# Fitting a minibinder to a DUF1934 protein

A binding site built largely from β-strands poses a mixed chemical problem. Its greasy side chains lie among polar and charged ones, so a partner has to cover the first kind without stranding the second away from water. Here that site belongs to a DUF1934 domain-containing protein from Paenibacillus, and the partner is a 73-residue minibinder.

Target sequence: MNDSRKVRMTLESMQDGSSHIHTYEGEWFRKEKSIFIRYSEPAVEGDPKAGEVRTLLKYRQGELSIMRRGAIESEQLFVQGQKRIGRYQSSMTSFVLETETQLLSLQVPSDSGEKAEADLLPAQLPFTLEWEYELHVNDQMSGRFHIRLHIQGELNS

Starting binder: MTKEERKELLKKSLKKAKEMKKKGIDPTKAKIVEVSKNNIIIQEINGYYIVNYYLGDGYFYFAIYTKEEYEKQ

In silico complex, binder last:
């Protein structure tokens, strides 16, 4: 509970050689066998009238869930090797989405093997979450994405 | 598409959404008419086209066109 830490997050979304990078500030905490990250962002960058979106990311072995509330209401679940149903809703659009996840991993910047990662979640920062998925809408593949989310601590100045 | 182009497109599309609402047309009820492999999902309702873009970041960016505007593309 009192072990949350402020973090800076860099999210890179890649598809077909193009990339889009976002930076966020938020909080990281651990609970049991899960990592939680929460942050808020404007629904439209540079437009505060469009409202805000609160995001909660939960990671555990083989599973990543991302929930959004506010101007956008969504739930996406990424389970390695599986297709899972999610939803995306705004005042303008409403979709039932499916994500088929081919890769989901957590990487730490050390030479330690996967044994340390398999037993315990990292107790310190930084680390990177990486996942790759296909988005399906109406049973048709709409795109393939590779996501890298780097989480690092904020320095007190 | 640049961040500035997306912002301008959104402003125009919000104006379109207000016009649709005045006519009693709910854009969230639009039906999907095309799913492309290049991250575009096209919906249609009552002569309006909603073109949705997904960049993998968990958000859809969209533009709303009348039929006439859509056919000019």
């Amino acid at each position: 509970m009192n072990d949350s830490r402020k973090v800076r997050m860099t999210l890179e979304s890649m598809q077909d050689g193009s990339s889009h990078i976002h930076t966020y500030e938020g909080e990281w905490f651990r609970k049991e066998k899960s990592i939680f990250i929460r942050y808020s962002e404007p629904a439209v960058e540079g437009d505060p009238k469009a409202g805000e979106v609160r995001t909660l990311l939960k990671y555990r072995q083989g599973e990543l869930s991302i929930m959004r509330r506010g101007a956008i209401e969504s739930e996406q679940l990424f389970v390695q090797g599986q297709k899972r149903i999610g939803r995306y809703q705004s005042s303008m659009t409403s979709f039932v989405l499916e994500t088929e996840t081919q890769l989901l991993s957590l990487q730490v910047p050390s030479d330690s093997g996967e044994k340390a990662e398999a037993d315990l979640l990292p107790a310190q920062l930084p680390f990177t979450l990486e996942w790759e998925y296909e988005l399906h809408v109406n049973d048709q593949m709409s795109g393939r994405f590779h996501i890298r989310l780097h989480i690092q601590g904020e320095l007190n100045s | 598409m640049t961040k500035e182009e997306r912002k301008e497109l959104l402003k125009k599309s919000l104006k379109k959404a207000k016009e649709m609402k005045k006519k009693g047309i709910d854009p969230t009820k639009a039906k999907i008419v095309e799913v492309s492999k290049n991250n575009i999902i096209i919906q249609e309702i009552n002569g309006y086209y909603i073109v949705n873009y997904y960049l993998g970041d968990g958000y859809f960016y969209f533009a709303i066109y009348t039929k006439e505007e859509y056919e000019k593309q």

Every structure and binding effect below is inferred by computation, and none has been observed experimentally. Each variant is built on the best design so far, the incumbent, and compared with it.

## K3V, N52Q and F60Y

The binder's K3 forms a salt bridge with the target's E45. Its N52 rests on target F95, and its F60 lies against target Y88, F95 and L97. Mutating all three gives a poorer predicted binder.

The salt bridge disappears, Q52 shifts to target T93, and Y60 loses both L97 and a backbone hydrogen bond to Y88. A weaker hold on this hydrophobic patch is a plausible cause.

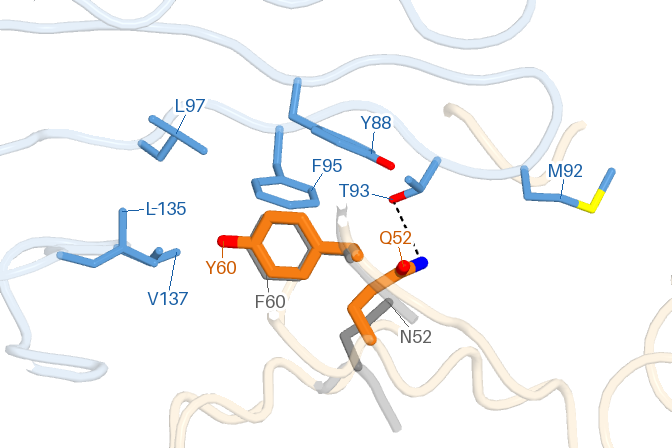
F60Y and N52Q near target Y88, T93, F95 and L97, with old side chains gray, new ones orange and target residues blue. In every panel, a dashed line is a polar contact in that particular model; the discussion ignores those that don't recur across predictions.

## K31E and N38K

Binder K31 has no steady partner on the target, and N38 only grazes target S142. The pair is predicted to be harmless but no help, so the incumbent stays. Neither replacement adds a contact, which probably explains the indifference.

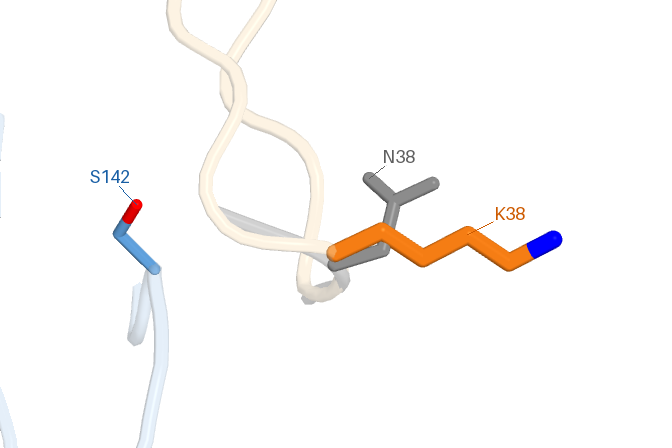
N38K beside target S142.

## L10N and N39Q

On the binder's first helix, L10 leans on target V44. In its second strand, N39 hydrogen-bonds to target Q15, touches F145 and pairs backbones with S142. This variant scores level with the incumbent and is set aside.

Q39 preserves all three interactions. N10 nearly lets go of V44, suggesting that the leucine contributes little.

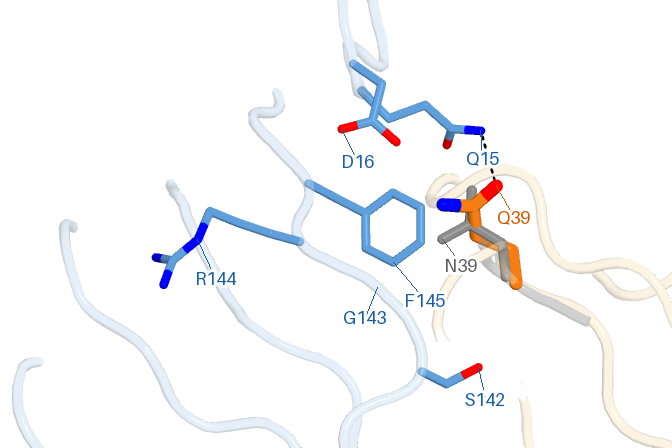
N39Q among target Q15, S142 and F145.

## T28W and L55D

Both mutations fall in binder loops. T28 touches target M92 and T93, while L55 touches target H20 and bonds to S13 through its backbone. Together they are predicted to boost binding, and both enter the incumbent.

W28 spreads across target Q89, S90, T93 and S94 and hydrogen-bonds to the backbone of S90 and S91. D55 only brushes the target. The indole's broad face and NH donor seem suited to this polar stretch, although the two mutations share the credit.

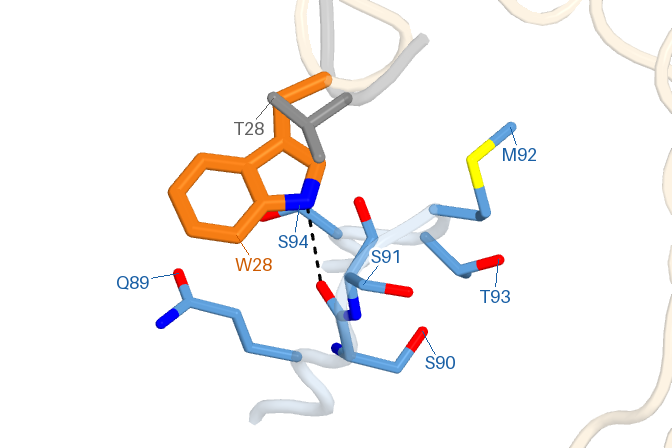
T28W against the target segment from Q89 to S94.

## L10E and A17D

Binder L10 now hardly reaches target V44, while A17, on the same helix, sits against target M92. The variant scores far below the incumbent.

No reliable bound arrangement emerges, so any explanation is tentative. D17 would press a charge against methionine, and E10 could be repelled by the target's acidic E45 and D47.

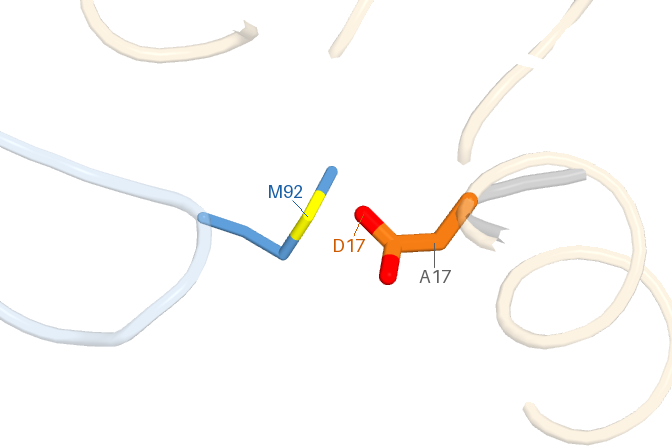
A17D near target M92, with the variant laid onto the earlier design's pose.

## W28Q and F60D

These mutations replace two binder aromatics: W28 on the target's Q89–S94 stretch, and F60 on target Y88, F95 and L97. The predicted result is a much poorer binder.

Q28 retains the hydrogen bonds to S90 and S91. D60 trades its hydrophobic contacts for a salt bridge with target R68, and binder Y59 loses target E41 and V53. The ion pair is probably poor compensation for the ring.

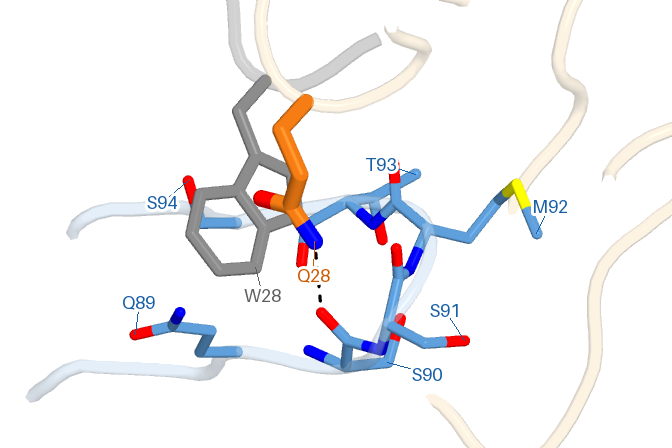
W28Q beside target S90, S91, M92 and T93.

## N38K, N39G and Y61F

Binder N38 skims target S142, N39 engages target Q15, S142 and F145, and Y61 has no steady target contact. This combination is superior by the score and becomes the incumbent.

G39 keeps only the backbone pairing with S142, K38 bonds to Q15 through its backbone, and F61 stays off the interface. Glycine may let the turn settle more comfortably, but no mutation is isolated here.

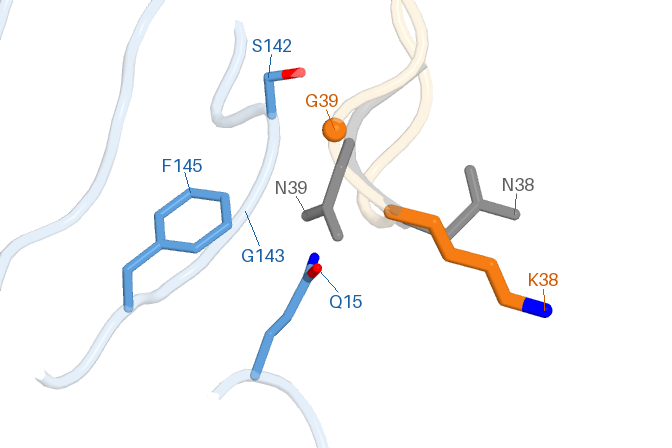
N39G and N38K near target Q15, S142 and F145.

## L14D, K37R and I41L

At this stage binder L14 makes no steady target contact, K37 lies on target M141, and I41 covers target F95 and V137. The three changes are predicted to be very harmful.

R37 finds a salt bridge with target D16 and L41 keeps its partners, but binder W28 loses some of its hold. D14 still has no target partner, so it may do damage by unsettling the binder's own helix.

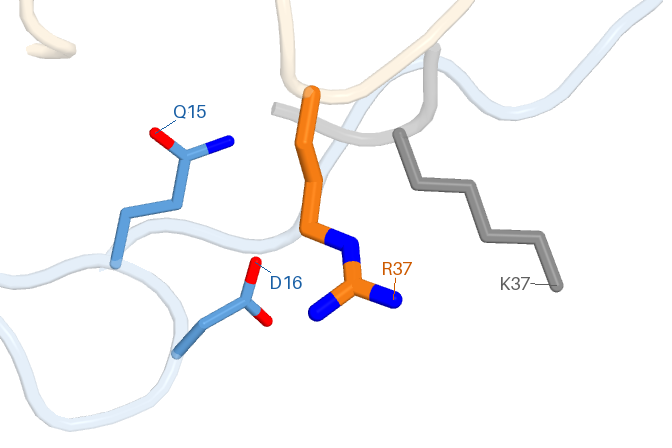
K37R near target Q15 and D16, with the old binder laid onto the new pose.

## I32V and K37I

I32, in the binder's first strand, touches target F95, and loop residue K37 touches target M141. The variant scores below the incumbent.

V32 contacts target N138 instead, I37 makes only glancing contacts, and the salt bridge from binder K3 to target E45 goes. These small losses may add up, though none is a clear cause.

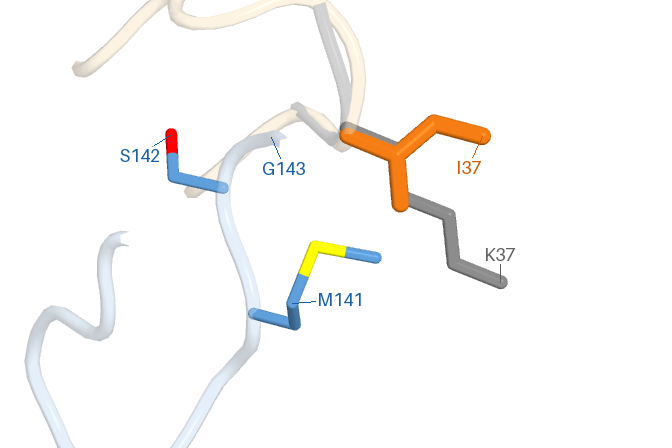
K37I beside target M141, S142 and G143.

## W28T, G39P and D55L

Binder W28 covers much of the target's Q89–S94 stretch, G39 pairs with the backbone of target S142, and D55 uses its backbone to bond to target S13. By the score, this variant is far inferior.

T28 touches only M92, and L55 regains target H20. P39 rests on S142 and F145 but loses the strand pairing. Proline has no backbone NH to donate, making it a likely suspect.

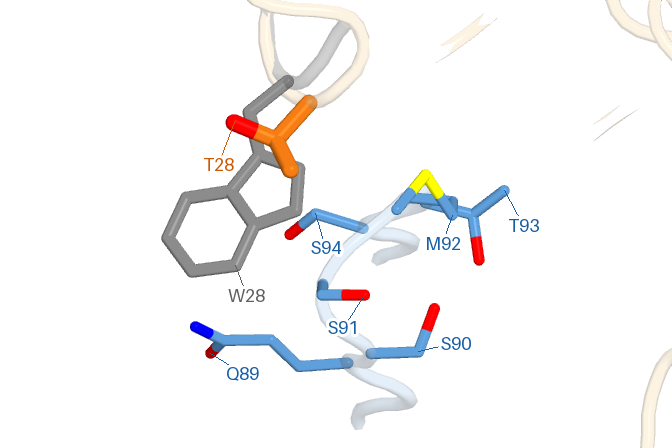
W28T against target residues Q89 to S94.

## W28T, K37S and Q43K

W28 is again taken off the target's Q89–S94 stretch, along with changes to binder K37, on target M141, and Q43, on target F95. The variant scores about the same as the incumbent, which stays.

T28 again reaches only M92, and S37 scarcely touches the target. K43 keeps F95 and hydrogen-bonds to target T93 and the S94 backbone, perhaps compensating. The tryptophan is thus dispensable in at least one setting.

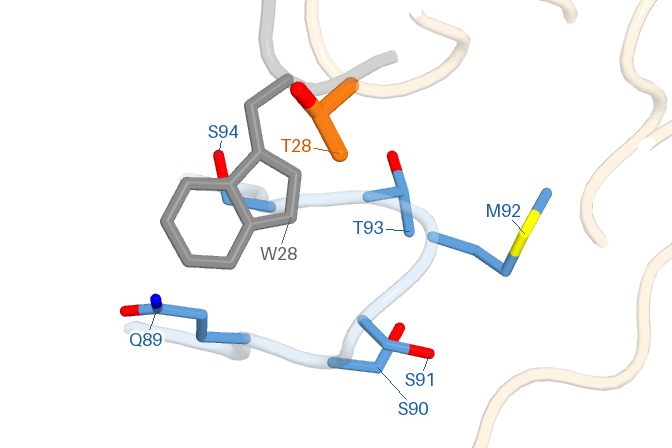
W28T near target S90, S91, M92 and T93.

## L10R, K16I and I32T

Binder L10 sits at the fringe of target V44, K16 has no steady target contact, and I32 meets target F95. The result is a better predicted binder, and all three mutations carry forward.

R10 lies along V44 and forms a salt bridge with target D47, while binder M20 gains target M92. I16 stays off the interface and T32 makes only faint contact. Arginine's greasy stem and charged tip offer the likeliest explanation, though it is not tested alone.

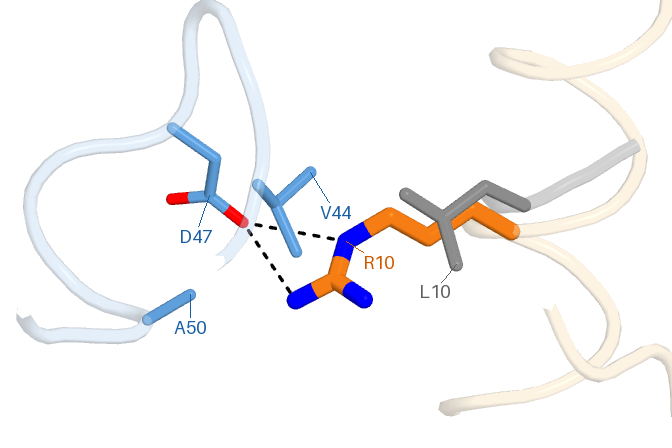
L10R near target V44, D47 and A50.

## K3Y, A17I and K37E

Binder K3 pairs with target E45, A17 nestles against target M92, and K37 skims the target around M141. These mutations are predicted to diminish binding.

Y3 touches E45 without a salt bridge, and E37 rests on M141. I17 stays on M92, but binder M20 loses it. Lost charge pairing or crowding around the methionine could be responsible.

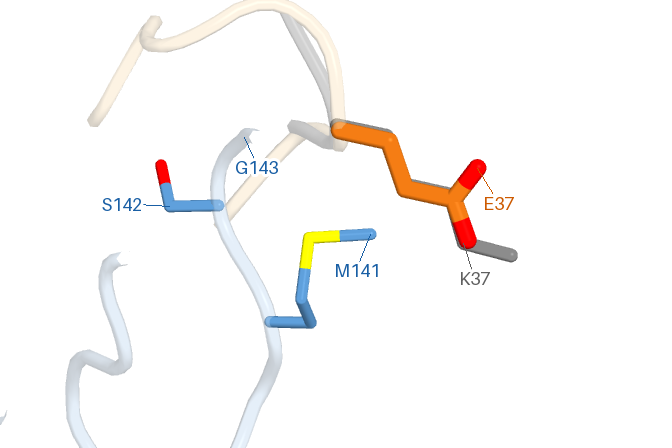
K37E beside target M141, S142 and G143.

## S36N and N52I

Binder S36 makes a backbone hydrogen bond to target S142, while N52 bonds to target T93 and touches F95. The pair scores far below the incumbent.

Both hydrogen bonds vanish, although I52 still touches T93 and F95. Extra hydrophobic bulk apparently cannot replace those polar links.

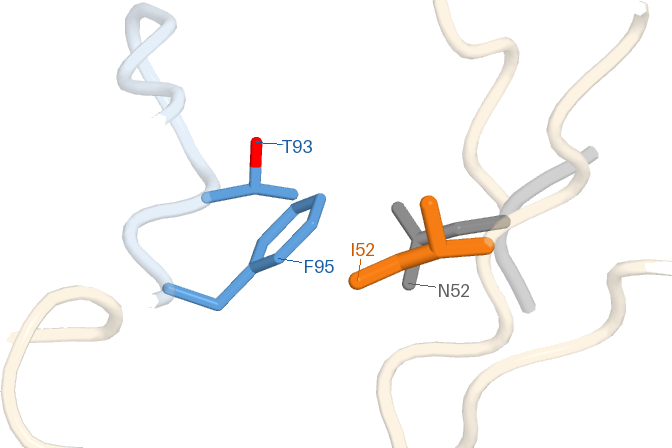
N52I beside target T93 and F95.

## R10S, N52A and F60Y

Binder R10 holds target V44 and D47, N52 holds target T93 and F95, and F60 covers target Y88, F95 and L97. A large drop in predicted binding follows.

S10 loses its contacts, A52 cannot bond to T93, and Y60 again misses L97. Binder Y54 also loses its bond to target Q76. The damage is probably shared among these sites.

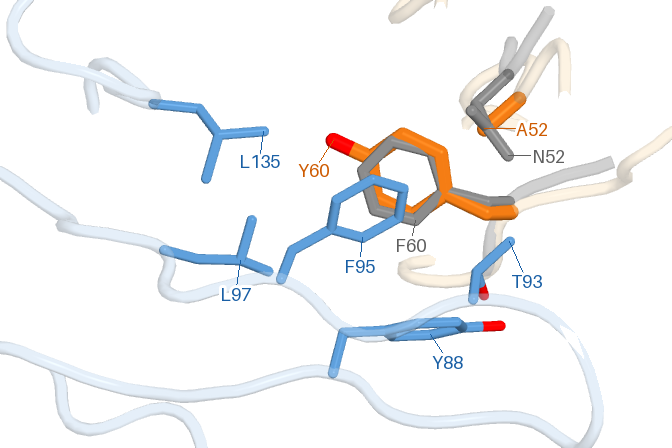
F60Y and N52A near target Y88, T93, F95 and L97.

## M20R, V35L and F62Y

Binder M20 and F62 both lie against target M92, and V35 fits among target V137, Q140 and S142. This variant is a far poorer predicted binder.

R20 leaves M92, Y62 stays there, and L35 keeps only Q140. The salt bridges to target E45 and D47 also break, suggesting that the helix sits less well.

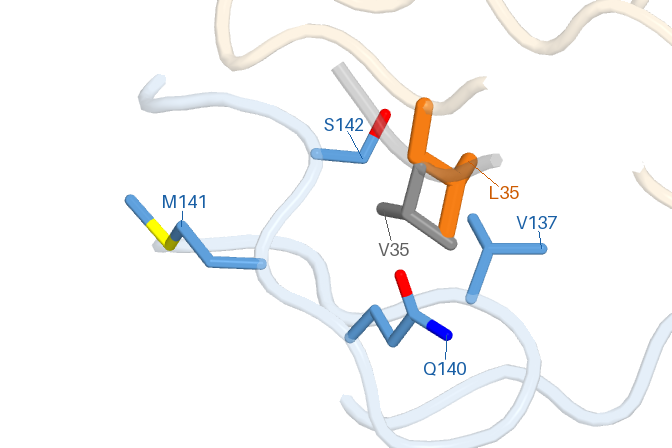
V35L near target V137, Q140 and S142.

## R10Y and F62L

Binder R10 spans target V44 and D47, and F62 borders target M92. Replacing them is predicted to be strongly harmful.

Y10 reaches target V44, A50 and M92 but gives up the salt bridge. L62 touches M92 and T93, while binder M20 loses M92. The new contacts may come at the price of disturbing the fit around that methionine.

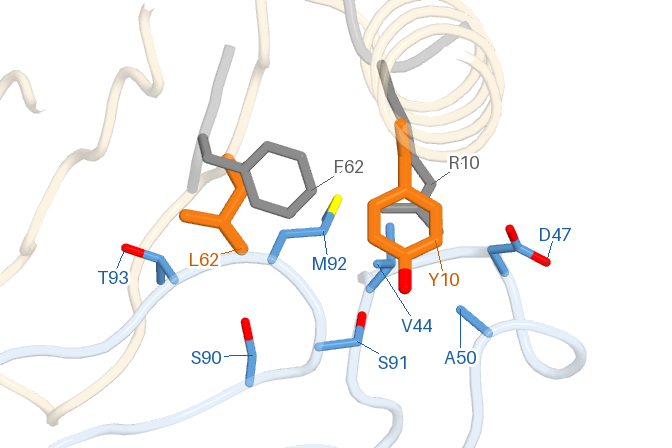
R10Y and F62L near target V44, D47, A50 and M92.

## What this target wants

The best design overall carries L10R, K16I, T28W, I32T, N38K, N39G, L55D and Y61F. It scores far above the start, with a confidently predicted interface.

Final binder: MTKEERKELRKKSLKIAKEMKKKGIDPWKAKTVEVSKKGIIIQEINGYYIVNYYDGDGYFFFAIYTKEEYEKQ

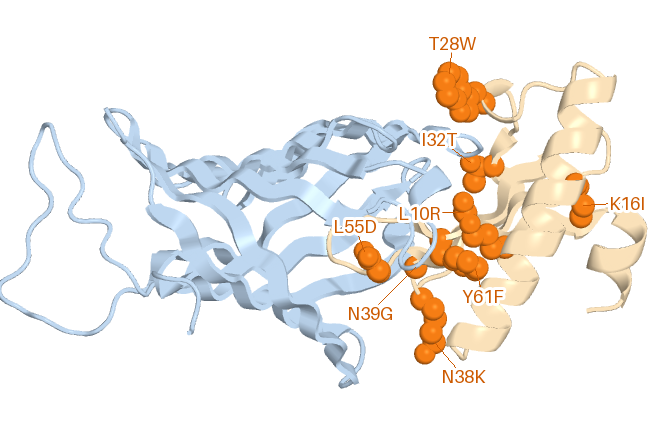
The final complex, with the target pale blue, the binder pale orange and side chains that differ from the start as orange spheres.

The predictions favor nonpolar cover for the target's hydrophobic patches. Binder F60 and I41 cover the surface around target F95, while binder A17, M20, P27, F62 and I64 surround target M92. The compact binder V35 fits by target V137. Binder Y54 and Y59 combine ring contacts with hydrogen bonds, to target Q76 and Y133 and to E41 and R68 respectively, though neither is ever mutated.

Around these, the predictions favor positive charges at binder positions 3 and 10 for the target's acidic loop, and asparagine at 52 for target T93. Binder positions 36 and 39 should keep their backbone bonds to target S142. Tryptophan suits binder position 28 but is not indispensable.

Since mutations always come in groups, the cautions are inferences. The predictions argue against acids on the binder's helix at 10, 14 or 17, proline at 39, tyrosine or aspartate at 60, and any change that thins the nonpolar cover on target M92.